Mutations in a helical minibinder modelled against the toxin RelE

The surface covered by the binder consisted mainly of one face of a target helix, where hydrophobic side chains lay among basic and polar ones, together with a neighbouring strand and a glycine-containing loop. It belonged to the addiction module toxin RelE of Candidatus Saccharibacteria, and the binder, a 78-residue miniprotein, met it with two helices. All structures were computed, and every statement about binding came from a prediction of the interface, with nothing measured.

Target sequence: MSTGGRYLVQFDPYTKNHFIKSITKRYSSRQWQATRKSLEFVLEHIDQHILTDKARTIHASDVGRIVKLYFKIAGTKDSARGSGNRAIVFLDDTLHIARVLLVYSKKEICQPNETVKWQKVINEQFPEIMKKFPGR

Starting binder sequence: QEEDEDEDEEEEEEENEKQLELFEKIMKIYEKKQGKYEKAGDQKALEKLYELFAEAAWKFLDGAPPKKLREMLKKMQQ

In the starting model, the binder's first helix ran from the target's loop at Gly75 to Lys77, past Arg30 and Ala34, to Phe41. Its second helix covered the target's Ser38, Phe41 and Val42 and reached the strand at Phe71. Each mutant was made from, and compared with, the best design up to that point, called the template.

With L20R+F60Y, predicted affinity fell. In the template, the binder's Leu20 had rested against the target's Arg30 and Gln31, and its Phe60 against Ala34 and Ala74. The mutant could not be placed reliably, so its contacts were unknown. A positive charge beside Arg30 or a hydroxyl between the alanines might each have been unfavourable.

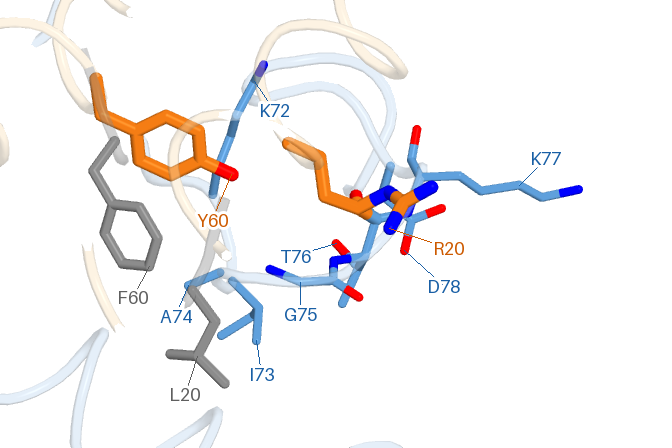
L20R+F60Y near the target's Lys72 to Asp78, with old side chains in gray, new ones in orange and target residues in blue. Only one of the repeated predictions is pictured each time, with dashes for its possible hydrogen bonds; the text goes by what most predictions agree on, which may be fewer bonds.

F60L gave a large predicted gain. Leucine touched the same target residues as phenylalanine, Ala34 and Ala74, while the binder's Gln19 acquired a hydrogen bond to the backbone of Gly75 and its Ala54 reached His49. The smaller hydrophobic side chain probably fitted better between the alanines and let both helices settle. This mutant became the template.

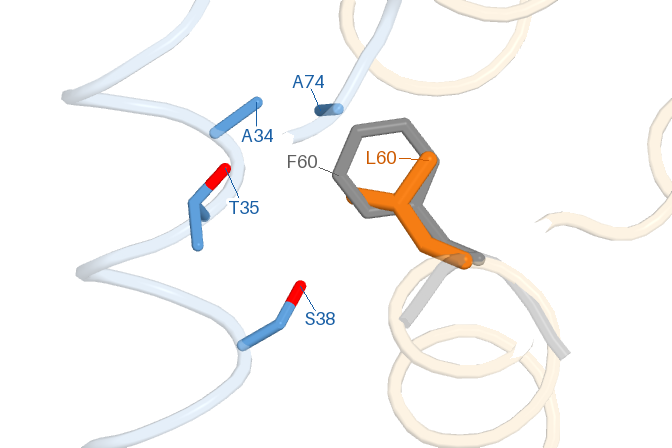
F60L with the target's Ala34, Thr35, Ser38 and Ala74.

Predicted affinity was much lower for F23I+L61E. The binder's Leu61 had nestled among the target's Ser38, Leu39, Val42 and Phe71, with a backbone hydrogen bond to Lys72; glutamate gave up all of this and lay against Lys54. Ile23 only grazed the target's Ala34, which Phe23 had covered, and the binder's Leu60 lost that alanine too. A charge in a largely nonpolar site was a plausible cause, although the two mutations were not separated here.

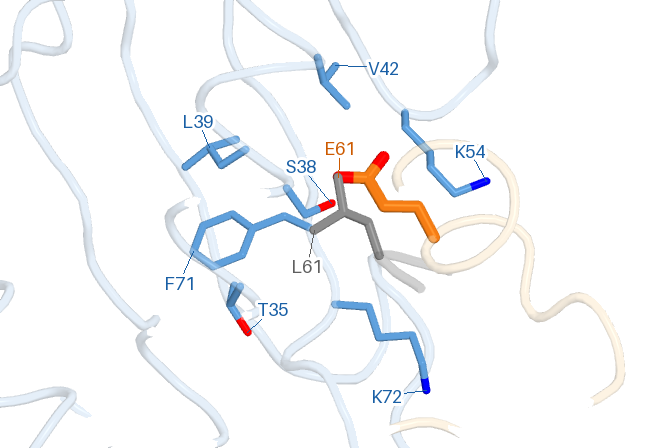
L61E with the target's Ser38, Leu39, Val42, Lys54, Phe71 and Lys72.

L20Q+D62E was far less likely to bind, by the model. The binder's Leu20 had lain along the target's Arg30 and Gln31, and Asp62 had formed a salt bridge with Lys54. No dependable arrangement emerged for the mutant. Since glutamate preserved the charge at position 62, the polar replacement of Leu20 seemed the likelier culprit, but this remained an inference.

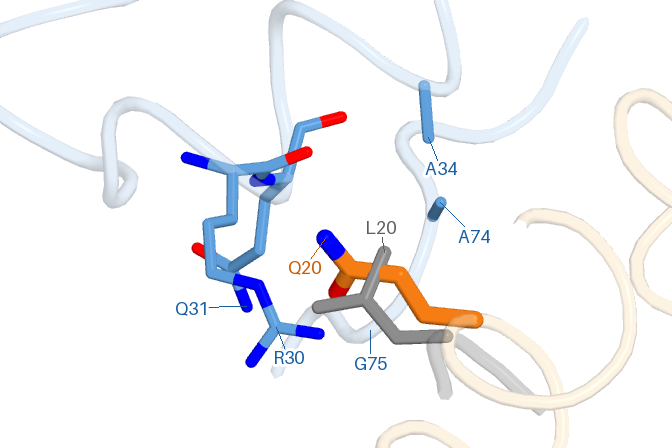
L20Q with the target's Arg30, Gln31, Ala34, Ala74 and Gly75.

E24I lowered predicted affinity. The binder's Glu24 had made a salt bridge with the target's Arg30, whereas isoleucine could only lean on that side chain. A new contact between the binder's Tyr50 and the target's Arg6 did not compensate, suggesting that charge pairing was worth more here than nonpolar contact.

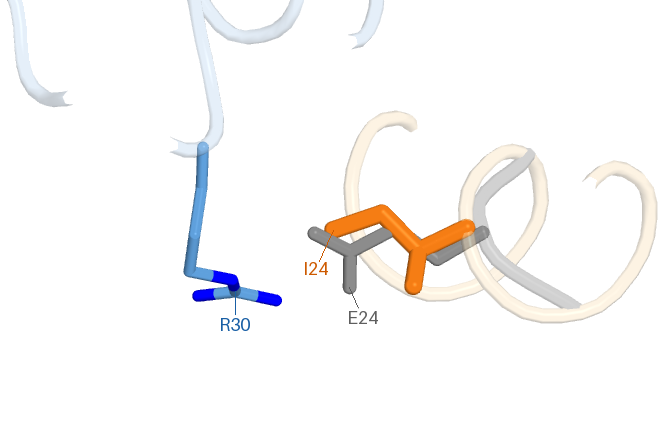
E24I beside the target's Arg30.

A large predicted loss followed E38P. The binder's Glu38 had no persistent contact with the target, yet the mutant yielded no trustworthy complex. Proline lacks a backbone amide hydrogen and restricts the chain, so it may have distorted the first helix and the way the two helices lay together.

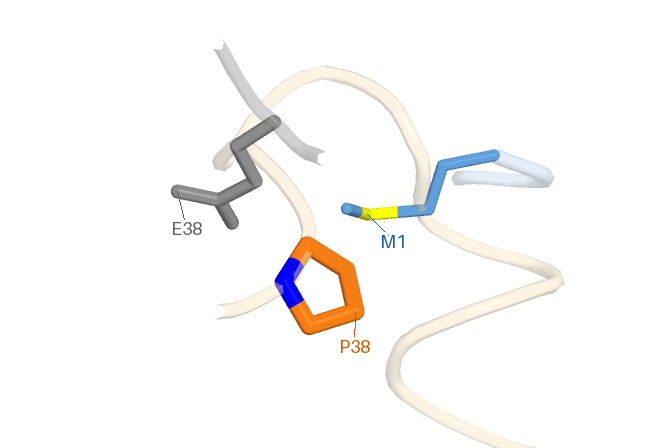
E38P, laid onto the template's pose, with the target's Met1.

For N16R+Q34Y, predicted affinity fell sharply. The binder's Arg16 touched the target's Gly75, Thr76 and Lys77, as Asn16 had, and position 34 stayed off the interface. Only the contact from the binder's Ala54 to His49 disappeared, so the contacts hardly explained the size of the loss. Repulsion between the new arginine and Lys77 was one possibility.

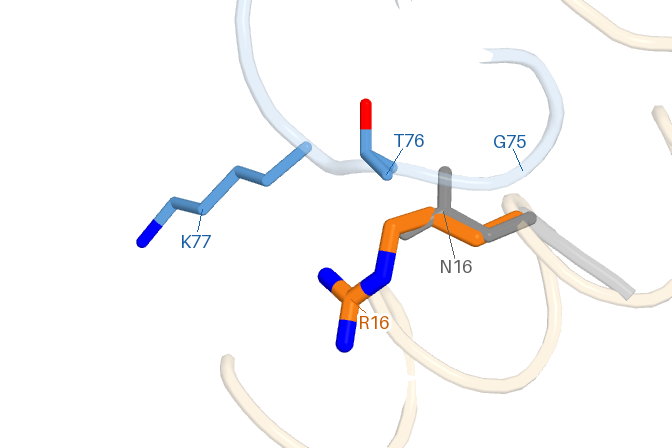
N16R against the target's Gly75, Thr76 and Lys77.

L20M+A57V also brought a large predicted loss. Both new side chains reached further: Met20 added the target's Ala74 and Gly75 to Arg30 and Gln31, and Val57 added Phe41 to Ser38. In the binder's second helix, however, Ala54 lost His49, Leu60 lost Ala34 and Leu61 lost Ser38. Extra bulk, perhaps from the branched valine, appeared to have pushed that helix out of its seat.

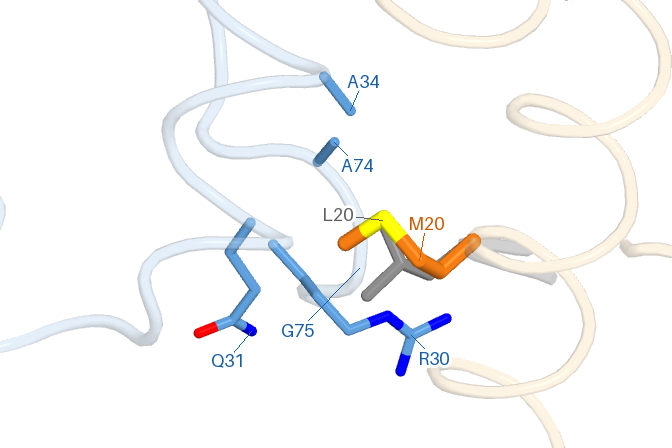
L20M with the target's Arg30, Gln31, Ala34, Ala74 and Gly75.

E12A left predicted affinity essentially unchanged. The binder's Glu12 had only brushed the target's Lys77, and alanine sat against it more closely. The acid apparently contributed little at this edge of the site, and the template was kept.

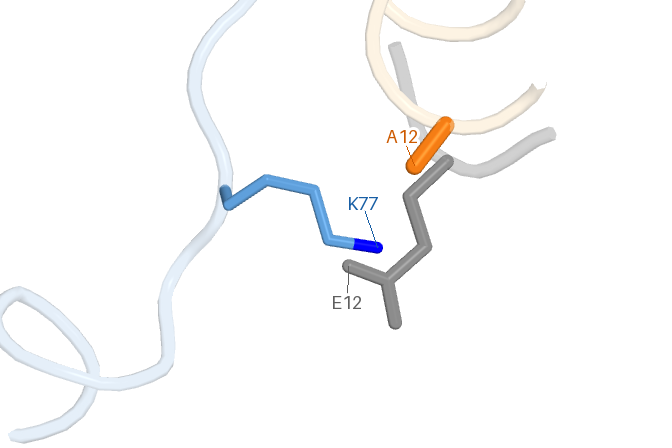
E12A beside the target's Lys77.

Predicted affinity rose with E51T+W58L. The binder's Trp58 had spanned the target's Val42, His49 and Lys54, of which leucine retained only Val42, while the binder's Tyr50 gained Arg6. Position 51 made no lasting contact in either form. A compact side chain may have suited the space beside Val42 better than the indole, but an indirect effect of Thr51 could not be excluded. Both mutations were carried forward.

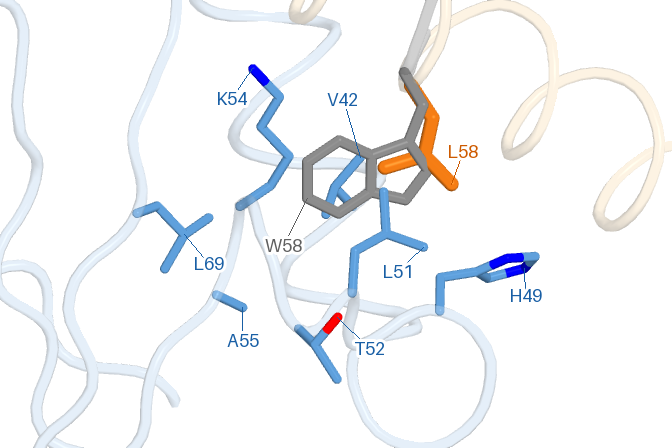
W58L with the target's Val42, His49, Leu51 and Lys54.

M27A+A54L was more likely to bind, by the model. Where the binder's Ala54 had touched the target's Phe41 and His49, leucine reached into the hydrophobic patch of Phe41, Val42 and Leu51. Ala27 kept the target's Lys37 but gave up Ala34, and the binder's Leu20 gained Ala74 and Gly75. Filling the patch and relieving bulk on the first helix could both have helped. The pair entered the template together.

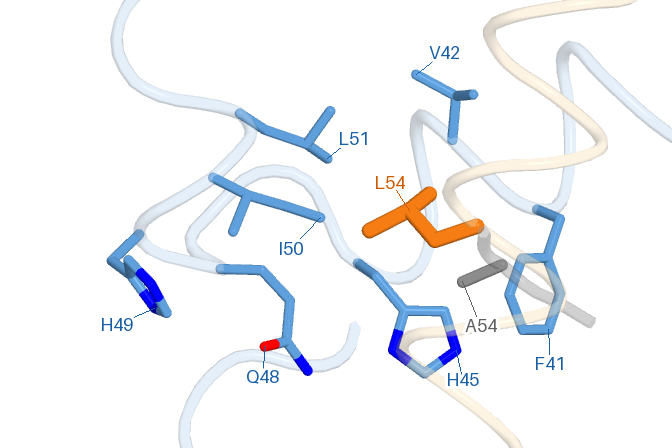
A54L with the target's Phe41, Val42, His45, His49 and Leu51.

E11S+F53Q reduced predicted affinity greatly. The binder's position 11 was away from the target before and after. Gln53 still met the target's Phe41, but with a polar amide in place of an aromatic ring, and the binder's Tyr50 lost His45. Poorer nonpolar cover of Phe41 was the most natural reading, though it was not tested alone.

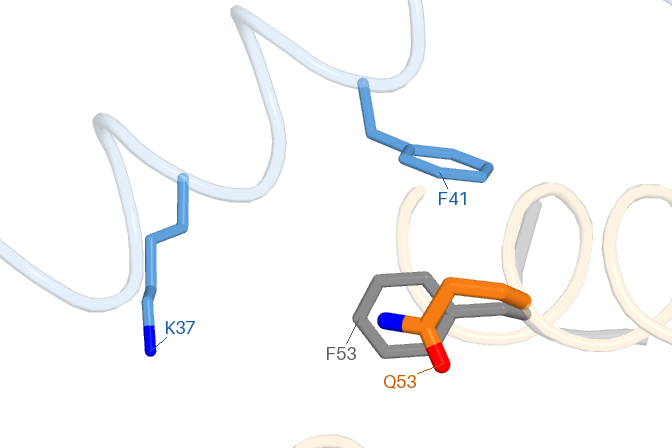
F53Q with the target's Lys37 and Phe41.

D8N+Y50S made no appreciable difference to the prediction and was not adopted. The binder's Tyr50 had lain over the target's Phe41 and His45, whereas serine hydrogen-bonded to Arg6. The binder's Leu61 also gained Val42, and its Asp62 gained Lys54, which may have offset the missing ring. Position 8 remained clear of the target.

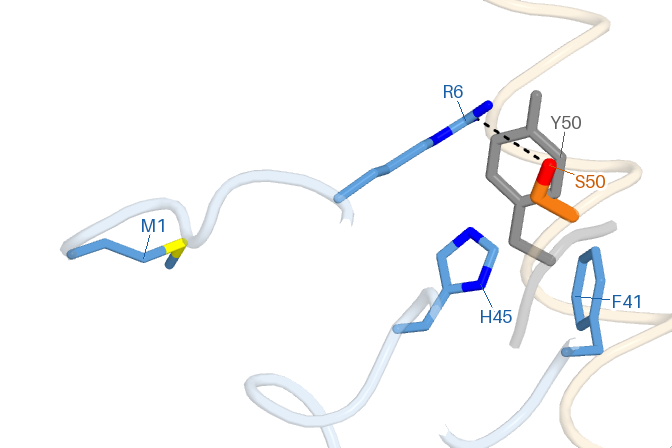
Y50S with the target's Arg6, Phe41 and His45.

Predicted affinity was lower for E21H+F53W. The binder's position 21 only skimmed the target's Arg30 with either residue. Trp53 kept Phe41 and extended to Lys37, but the binder's Tyr30 lost Phe41 and its Tyr50 lost His45. The larger ring may have crowded its neighbours, implying that size mattered at position 53 as well as aromatic character.

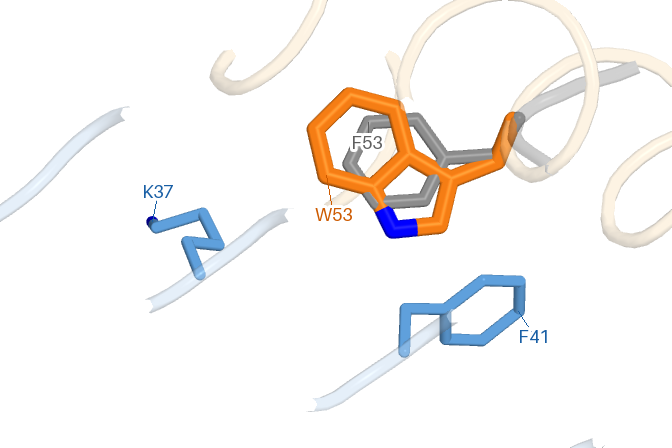
F53W with the target's Lys37 and Phe41.

L61E on its own caused a steep fall in predicted affinity. Leucine had contacted the target's Ser38, Leu39 and Phe71. Glutamate kept Phe71 and formed hydrogen bonds to Ser38 and the backbones of Lys72 and Ala80, but it lost Leu39, and the binder's Leu58 and Leu60 came away from Val42 and Ala34. The new bonds probably could not repay the burial of a charge. This mutation could thus have accounted for the earlier loss with F23I+L61E.

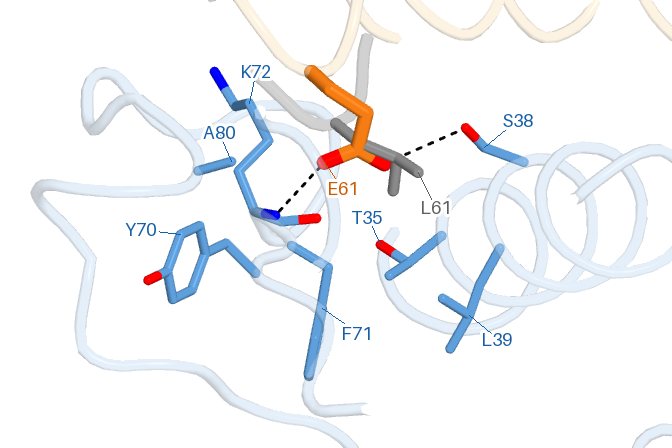
L61E with the target's Ser38, Leu39, Phe71, Lys72 and Ala80.

With D8N+Y30L, predicted affinity held about level, and the template stood. The binder's Tyr30 had rested on the target's Phe41, while leucine made only glancing contact with Lys37 and Phe41. Position 8 again touched nothing consistently. The ring at position 30 therefore seemed dispensable.

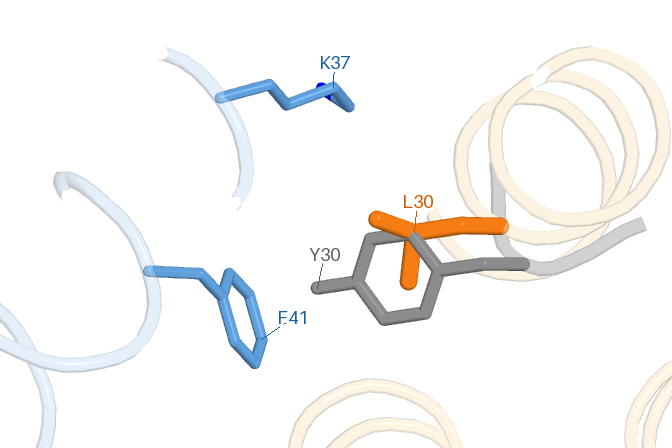
Y30L with the target's Lys37 and Phe41.

Y50S alone produced neither a predicted gain nor a loss, and was not retained. Serine exchanged the tyrosine's packing against the target's Phe41 and His45 for a hydrogen bond to His45, and the binder's Asp62 met Lys54. That serine found different partners in different mutants suggested a permissive position on the rim.

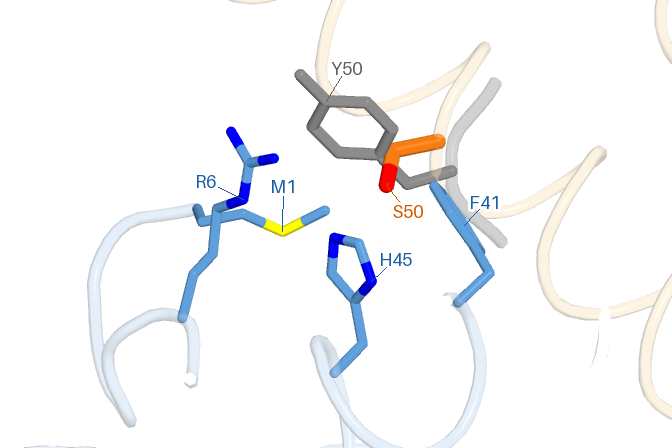
Y50S with the target's Met1, Arg6, Phe41 and His45.

E9R+E21K was about as likely to bind as the template, by the model, and did not replace it. The binder's position 9 had no regular partner, and position 21 stayed at the fringe of the target's Arg30. The binder's Leu20 lost Ala74 and Gly75 without evident cost. Both charge reversals were presumably tolerated because neither acid had formed a salt bridge.

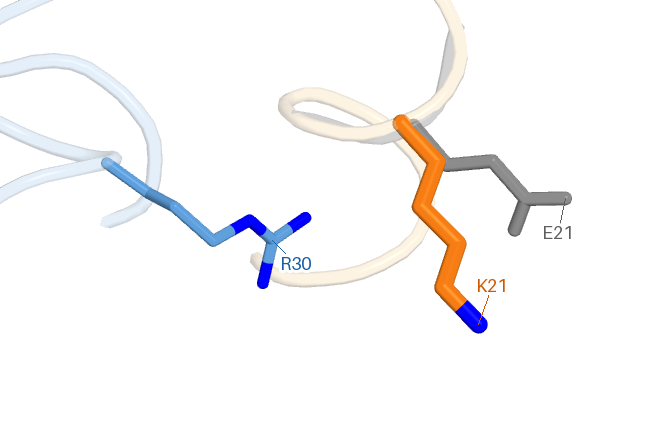
E21K near the target's Arg30.

E12Q+L54N resulted in a predicted loss. The binder's position 12 stayed against the target's Lys77. Asn54 kept Phe41 and hydrogen-bonded to His49, but abandoned Val42 and Leu51, which leucine had covered. Given the earlier tolerance of alanine at position 12, the loss probably came from placing a polar group on that hydrophobic patch.

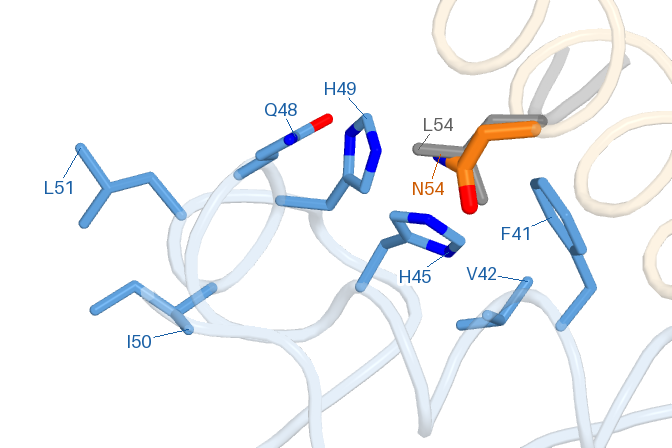
L54N with the target's Phe41, Val42, His49 and Leu51.

The best design overall was therefore M27A+E51T+A54L+W58L+F60L. Its predicted affinity was far higher than that of the starting binder, and its interface was modelled with confidence.

Final binder sequence: QEEDEDEDEEEEEEENEKQLELFEKIAKIYEKKQGKYEKAGDQKALEKLYTLFLEAALKLLDGAPPKKLREMLKKMQQ

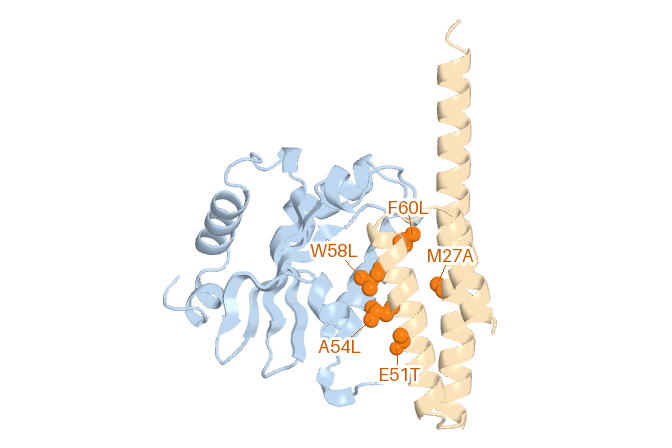
The final complex, with the target in pale blue, the binder in pale orange and the side chains that differ from the start as orange spheres.

Taken together, the predictions favoured hydrophobic side chains of closely matched size on the binder's second helix. The clearest evidence was for Leu60, between the target's Ala34 and Ala74, and Leu61, against Ser38, Leu39 and Phe71. Paired mutations supported Leu54 and Leu58 over the target's Val42 and Leu51, Phe53 against Phe41, and a small Ala57 above Ser38. On the binder's first helix, the predictions favoured an acid at position 24 to pair with the target's Arg30 and, less certainly, Leu20 beside Arg30 and Gln31, Asn16 at the Gly75 loop, and a small residue at position 27.

The binder's positions 8, 9, 12, 21, 30 and 50 tolerated at least some substitution. The changes to avoid, according to the predictions, were a charge at position 61, proline at position 38 and, on the evidence of double mutants, polar residues at positions 20, 53 and 54 or added bulk at 53 and 57. Extra contacts and hydrogen bonds were not rewarded when they came at the expense of this close hydrophobic fit.